# A minibinder on the loops of methionine sulfoxide reductase B3

The surface this binder covers is mostly loops, with a few strand residues beside them, and it offers aromatic rings, a proline, several glycines and some arginines. It belongs to the MsrB domain of peptide methionine sulfoxide reductase B3 from Arabidopsis thaliana. The 67-residue minibinder meets it with two helices and their connecting loop. Nothing here is measured: all structures and outcomes are computed predictions.

Target sequence: DEEWRAILSPEQFRILRQKGTEYPGTGEYVNFDKEGVYGCVGCNAPLYKSTTKFNAGCGWPAFFEGIPGAITRTTDPDGRRIEINCATCGGHLGHVFKGEGFATPTDERHCVNSVSLKFTPA

Starting binder: GLSYEEVPKALDEVADFVMDNNGAPYKEFNALMLRMHKAYLEGDEREIRRTYRQLERLIEKWLRENQ

Predicted structure:
Amino acid sequence: DEEWRAILSPEQFRILRQKGTEYPGTGEYVNFDKEGVYGCVGCNAPLYKSTTKFNAGCGWPAFFEGIPGAITRTTDPDGRRIEINCATCGGHLGHVFKGEGFATPTDERHCVNSVSLKFTPA
Amino acid sequence: GLSYEEVPKALDEVADFVMDNNGAPYKEFNALMLRMHKAYLEGDEREIRRTYRQLERLIEKWLRENQ
């Protein structure tokens, strides 16, 4: 983790490595709509395409599907929530919620901390 | 009681509540959380307690109205 502290800002580290949650409505990508790819801020692995981003109205950027193989899922210790992580570096991204009734192909809300992401334009 | 050292974790838990409960009034939560965070940075323990109580009441209101 000392190497991560050298690369990441304190807030990026808190969220990506210590599993913090960014405050709702504060993230750079909450209402961001440019075309491109969202990568892991820590390791630059591609995670989400802009084409899967949708407006969930939740205060964080939301995606209905990750790039194949890019996202791992872990049930939280309490069994209630499903954490999503970067498959390459294990960085904390947020949580995924299912079955909320969104008109998207998957009806999943990958609710992701903007601070865990770095956008690369198409 | 909420100790000073517990404030960052408490704020994370409130953020998690908002993320878990789609439709929660996240702008109201944001405003209170930023006040609490500012109070934390300034060491203003009275304001910390005041903002935390307001957050707790907002959570209780949401749960009551959305059971």

The binder's first helix lies against the target's Thr21, Trp60, Arg81 and Phe97, its loop touches target Arg109, and its second helix covers target Tyr23, Pro24 and Gly57 to Gly59. Each variant is made from and compared with the baseline, the best design so far.

## The first helix and its neighbours

Suppose A15G is present: is the design a poorer binder? Yes, it is predicted to be poorer. The binder's Ala15 rests against target Thr21, whereas the glycine variant cannot be placed reliably. Glycine removes the methyl group and tends to destabilise helices, and either effect could matter.

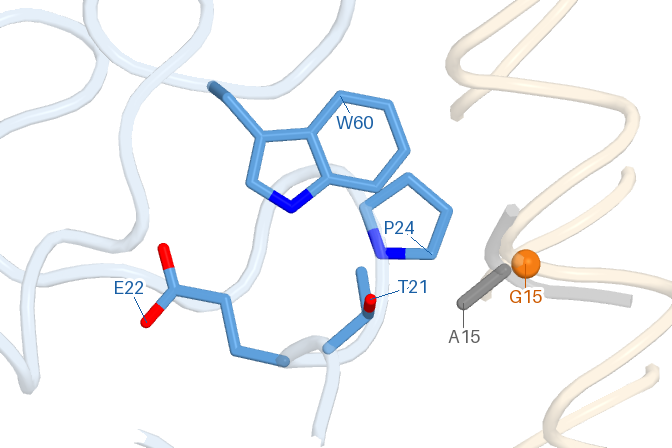
A15G near target Thr21, Pro24 and Trp60, with the old side chain in gray, the new in orange and target residues in blue. Throughout, dashed lines are the polar contacts of just the one model drawn; some don't hold up in repeat predictions, and the text doesn't count them.

How do L2E, D20E and N22P together rate as a change to binding? Harmful, most likely. Binder position 2 makes no steady contact in either form. Glu20 keeps the aspartate's contacts with target Arg81 and Phe97 and adds a salt bridge to Arg80, while Pro22 still touches target Arg109. Binder Asn30 loses its hydrogen bond to the target's Pro24 backbone, but no single substitution can be blamed.

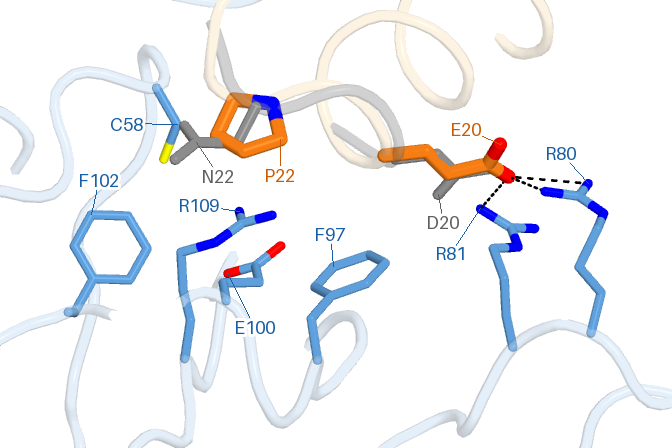
D20E and N22P with target Arg80, Arg81, Phe97 and Arg109.

How would you characterise the joint effect of A15E, D20A and Y26K? Very unfavourable: predicted binding suffers greatly. In the baseline, Ala15 touches target Thr21, Asp20 pairs with target Arg81, and Tyr26 lies across target Pro24, Gly25 and Gly57 to Gly59. The variant has no dependable binding arrangement, and the three effects cannot be separated.

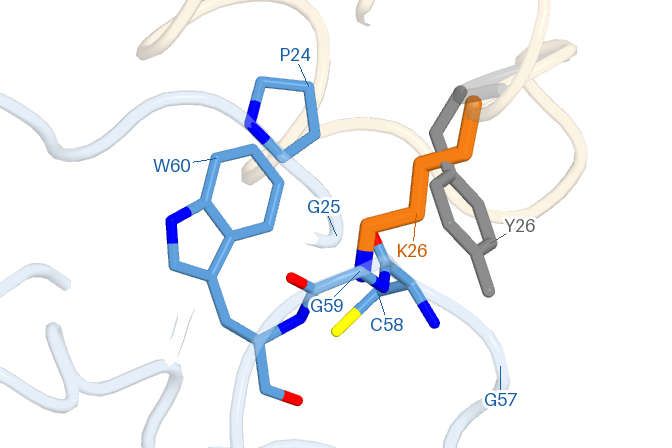
Y26K, laid onto the earlier design's pose, with target Pro24, Gly25 and Gly57 to Trp60.

Would N22G compromise the binder's hold? Unlikely; the predicted hold stays about the same. Binder Asn22 leans on target Arg109, while glycine only grazes it and Ala56 to Cys58. Binder Asp20 gains a salt bridge to target Arg80. The asparagine seems dispensable here, but the starting design remains the baseline.

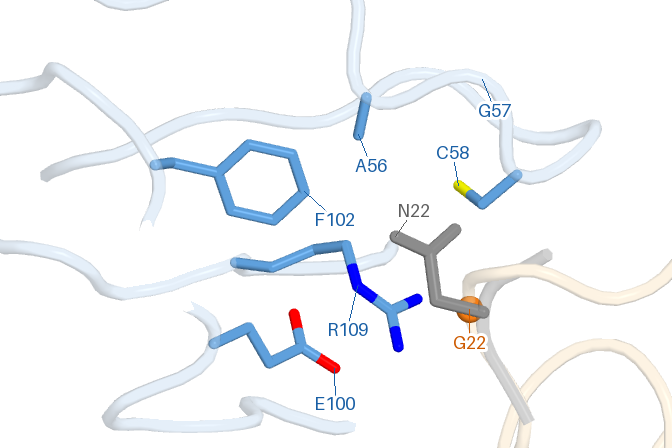
N22G with target Ala56, Gly57, Cys58 and Arg109.

## Around the target's Thr21 to Thr26 and Ala56 to Trp60 loops

What's the verdict on N30L? Favourable: predicted binding improves. The binder trades Asn30's hydrogen bond to the target's Pro24 backbone for leucine contacts with target Tyr23 and Thr26. Nonpolar packing beside the ring is plausibly worth more than a hydrogen bond that water can also supply. N30L joins the baseline.

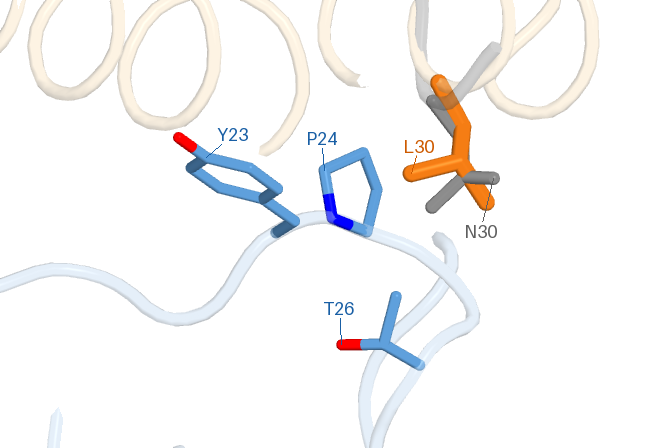
N30L with target Tyr23, Pro24 and Thr26.

Might the N22I variant bind more poorly? No, similar binding is expected. Isoleucine keeps the contact with target Arg109 and also reaches Ala56 and Phe102. The wider contact brings no clear gain, so the binder keeps Asn22.

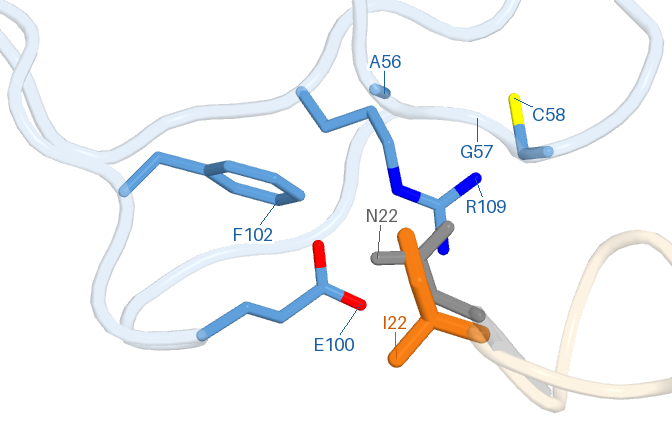
N22I with target Ala56, Phe102 and Arg109.

Suppose the binder carries A15L: does it bind less well? Yes, according to the prediction. Leucine reaches target Tyr23 as well as Thr21, but the binder loses Leu11's contact with target Tyr23, Asp12's salt bridge to target Arg14 and Asp16's hydrogen bond to target Thr21. The larger side chain may shift how the helix sits.

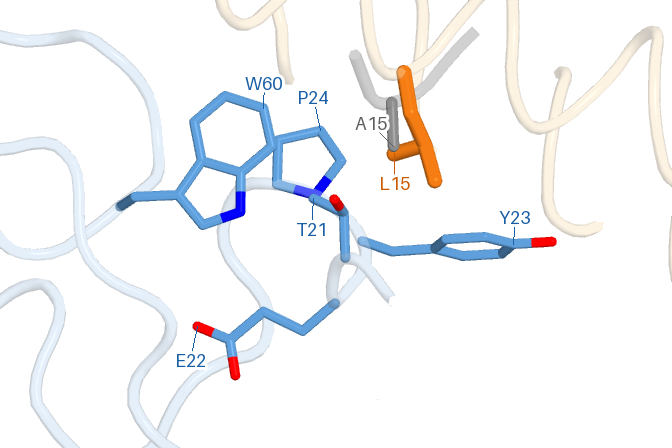
A15L with target Thr21, Tyr23 and Trp60.

How does D16P rate as a change to binding? Very harmful, the prediction says. Binder Asp16 hydrogen-bonds to target Thr21 and pairs with Arg81; with proline, no convincing complex emerges. Proline can make neither interaction and lacks the backbone NH that a helix uses, so it probably distorts this segment too.

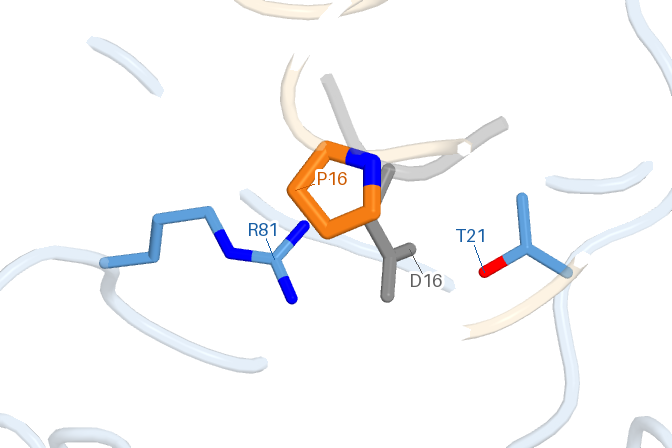
D16P with target Thr21 and Arg81.

How would you characterise D12E, V18L and L30W in combination? Strongly unfavourable: modelled binding is far weaker. In the baseline, Asp12 bonds to the target's Arg14 and Thr21 backbone, Val18 sits against target Pro24 and Trp60, and Leu30 meets target Tyr23 and Thr26. All three side chains grow, so crowding is possible, but the variant's placement is too uncertain to tell.

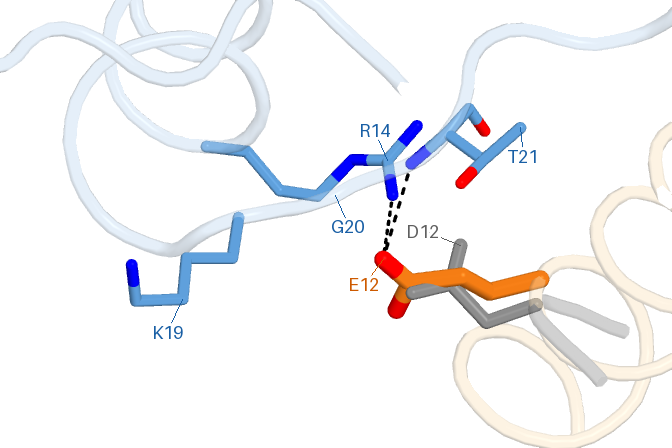
D12E with target Arg14, Lys19, Gly20 and Thr21.

Would Y26N loosen the binder's hold? Yes, it is predicted to loosen it severely. Binder Tyr26 spreads over target Pro24, Gly25, Cys58 and Gly59, and the asparagine variant finds no reliable position. Glycine-rich loops expose backbone that a broad ring can cover, which a short polar amide probably cannot do.

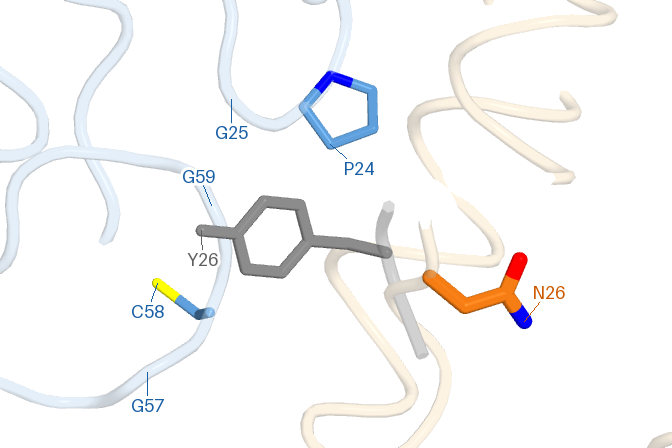
Y26N with target Pro24, Gly25 and Gly57 to Gly59.

## Beside the target's Arg81 and Arg109

What's the verdict on D16F? Favourable, with stronger binding predicted. The aspartate's hydrogen bond to target Thr21 and salt bridge to Arg81 give way to a ring lying against target Arg81 and His95. Binder Asp12 also gains contact with target Gly20, and binder Ala15 with target Tyr23. Arginine and histidine both have flat groups that suit an aromatic partner, which may outweigh the lost charge pair. D16F joins N30L in the baseline.

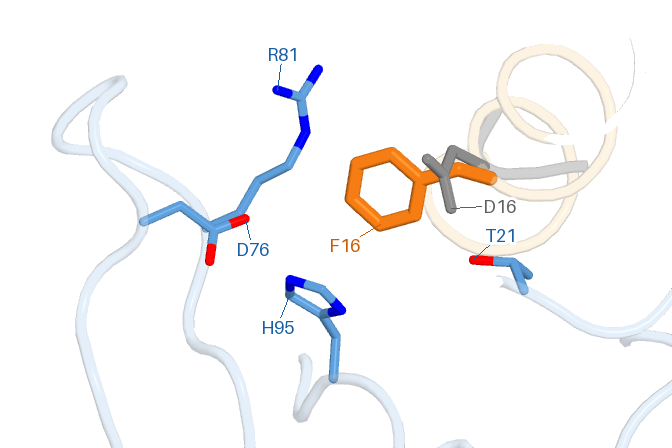
D16F with target Thr21, Arg81 and His95.

Might the N22V variant be expected to bind more poorly? Yes, much poorer binding is expected. Valine touches target Phe102 instead of Arg109, and binder Ala15 loses target Tyr23. Since glycine and isoleucine are both tolerated on earlier baselines, these contacts do not readily explain so large a drop.

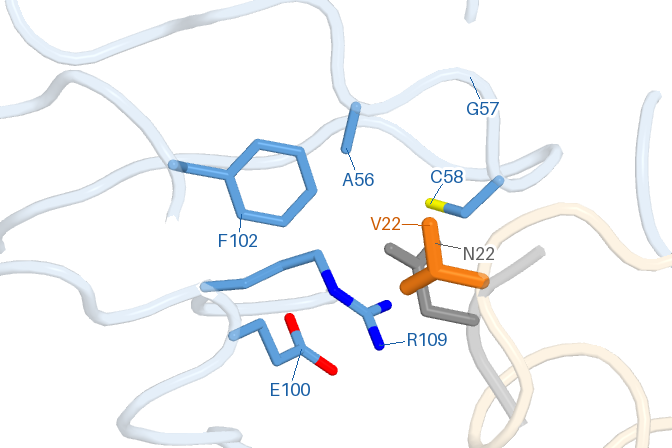
N22V with target Phe102 and Arg109.

## On the target's Tyr23 and Trp60

Suppose H37Y is introduced: is the result a poorer binder? Yes, a poorer one is predicted. Binder His37 both hydrogen-bonds to and presses against target Tyr23, which the new tyrosine hardly brushes. Binder Asp20 also loses a salt bridge to target Arg80. The longer ring may put its polar group in an unsuitable place.

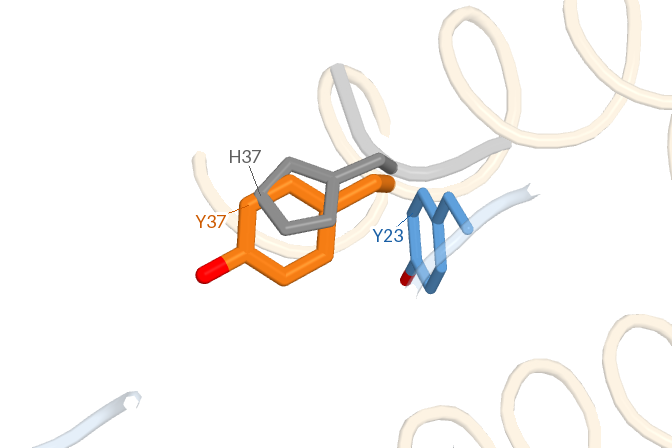
H37Y with target Tyr23.

How does H37E rate as a change to binding? Neutral, most likely. Glutamate preserves both the hydrogen bond and the packing with target Tyr23, suggesting that a well-placed polar group matters more here than a ring. The baseline keeps His37.

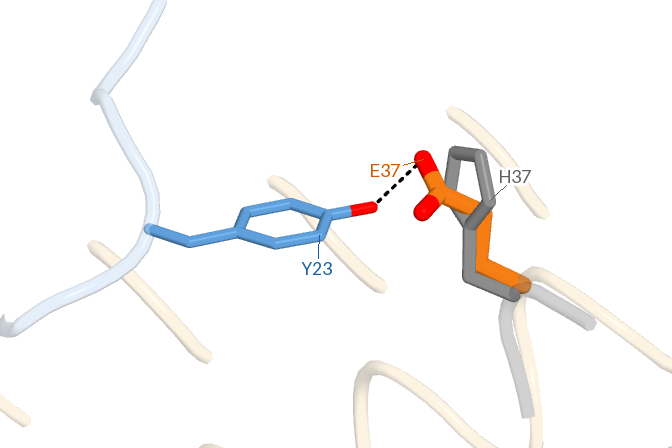
H37E with target Tyr23.

How would you characterise the effect of A15I? Neutral: predicted binding is essentially unaltered, and the baseline stands. Isoleucine adds target Trp60 to the alanine's contacts with Thr21 and Tyr23. Binder Met19 gains target His95, and binder Asn22 hydrogen-bonds to the target's Ala56 backbone. In exchange, binder Leu11 leaves target Tyr23, and binder Asp12 leaves target Arg14 and Gly20. The gains and losses may cancel.

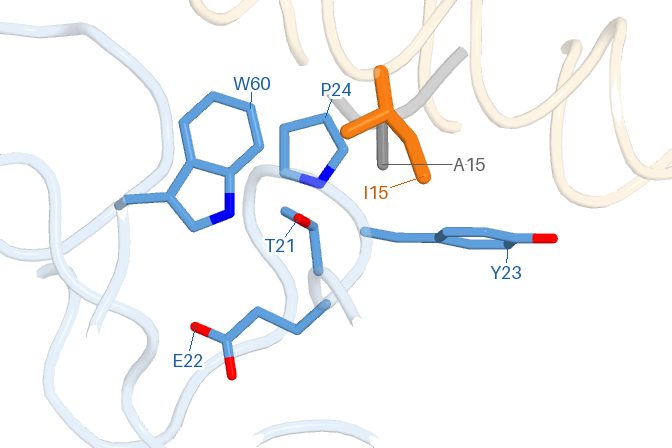
A15I with target Thr21, Tyr23 and Trp60.

Would V18L compromise the hold on the target? Yes, a weaker hold is predicted. Leucine touches the same target residues as valine, Pro24 and Trp60, so the contacts leave the result unexplained. The site may simply fit the shorter side chain better.

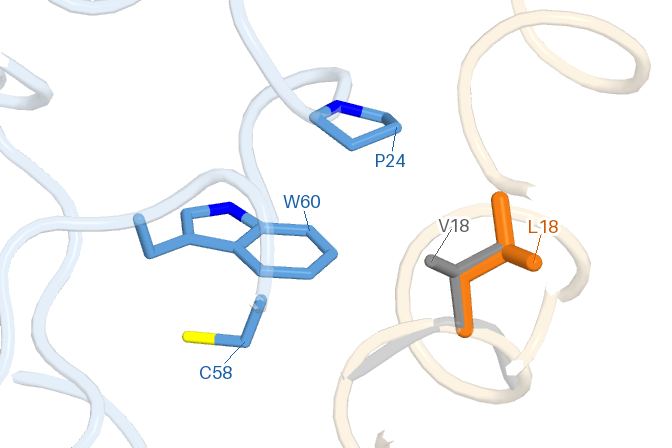
V18L with target Pro24, Cys58 and Trp60.

What's the verdict on A15I, N22V and H37E together? Favourable: computed binding improves, and all three enter the baseline. Binder Ile15 again adds target Trp60, Val22 holds target Arg109 as well as Phe102, and Glu37 maintains the histidine's interactions with target Tyr23. As with A15I alone, binder Met19 gains target His95, while Leu11 and Asp12 give up the same contacts. Singly, two of these substitutions are neutral and one is very harmful, so their effects appear to depend on one another.

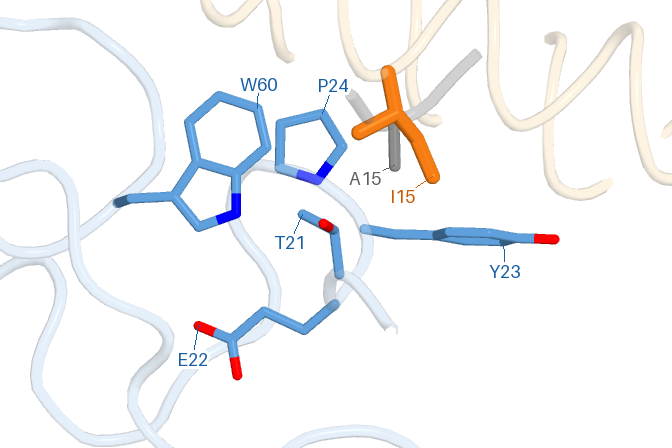
A15I in the combined variant, with target Thr21, Tyr23 and Trp60.

Might a variant with F16I, L30F and E37D bind more poorly? Yes, far poorer binding is expected. Binder Ile16 keeps target Arg81 but misses His95, Phe30 meets target Tyr23 and Thr26 as leucine does, and the shorter Asp37 scarcely reaches target Tyr23. Elsewhere in the binder, Met19 swaps target His95 for Cys111, Asp20 settles against target Arg81 and Phe97, and Val22 loses target Arg109. Reduced reach at positions 16 and 37 is a plausible cause, though no substitution is isolated.

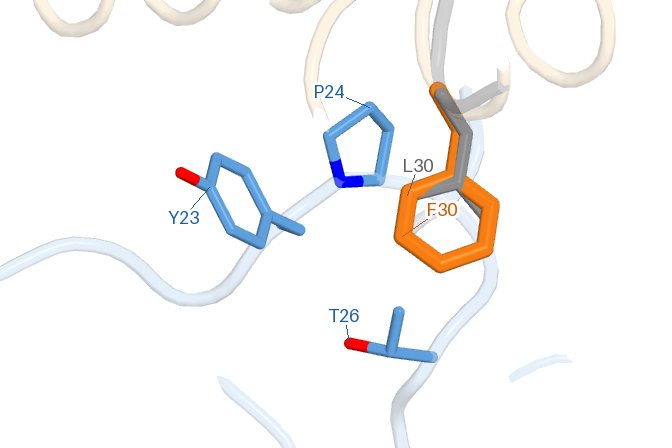
L30F with target Tyr23, Pro24 and Thr26.

## The whole interface

The best design carries A15I, D16F, N22V, N30L and H37E. It is predicted to bind far better than the starting binder, with a confidently modelled interface.

Final binder: GLSYEEVPKALDEVIFFVMDNVGAPYKEFLALMLRMEKAYLEGDEREIRRTYRQLERLIEKWLRENQ

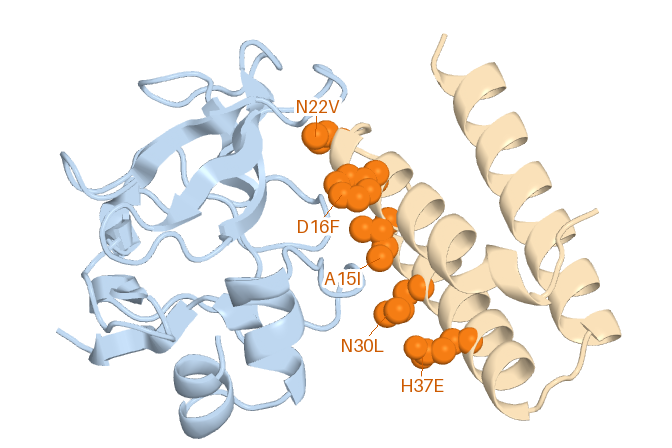
The final complex, with the target in pale blue, the binder in pale orange and side chains that differ from the start as orange spheres.

The predictions favour a largely nonpolar face on the binder's first helix: an aromatic ring at 16 against target Arg81 and His95, a compact valine at 18 against target Pro24 and Trp60, and alanine or isoleucine at 15. Binder Met19, never varied, lies against target Trp60, His95 and Phe97, while binder Asp20 pairs with target Arg81. In the binder's loop, Val22 is favoured only in the company of Ile15 and Glu37.

On the second helix, they favour tyrosine at 26 over the target's glycine-rich loops, leucine at 30 beside target Tyr23, and histidine or glutamate at 37 to hydrogen-bond to that same residue, which the binder's unchanged Met33 and Leu34 also cover. They argue against glycine at 15 or proline at 16 within the helix, leucine at 15 or 18, a short polar replacement at 26, and tyrosine at 37.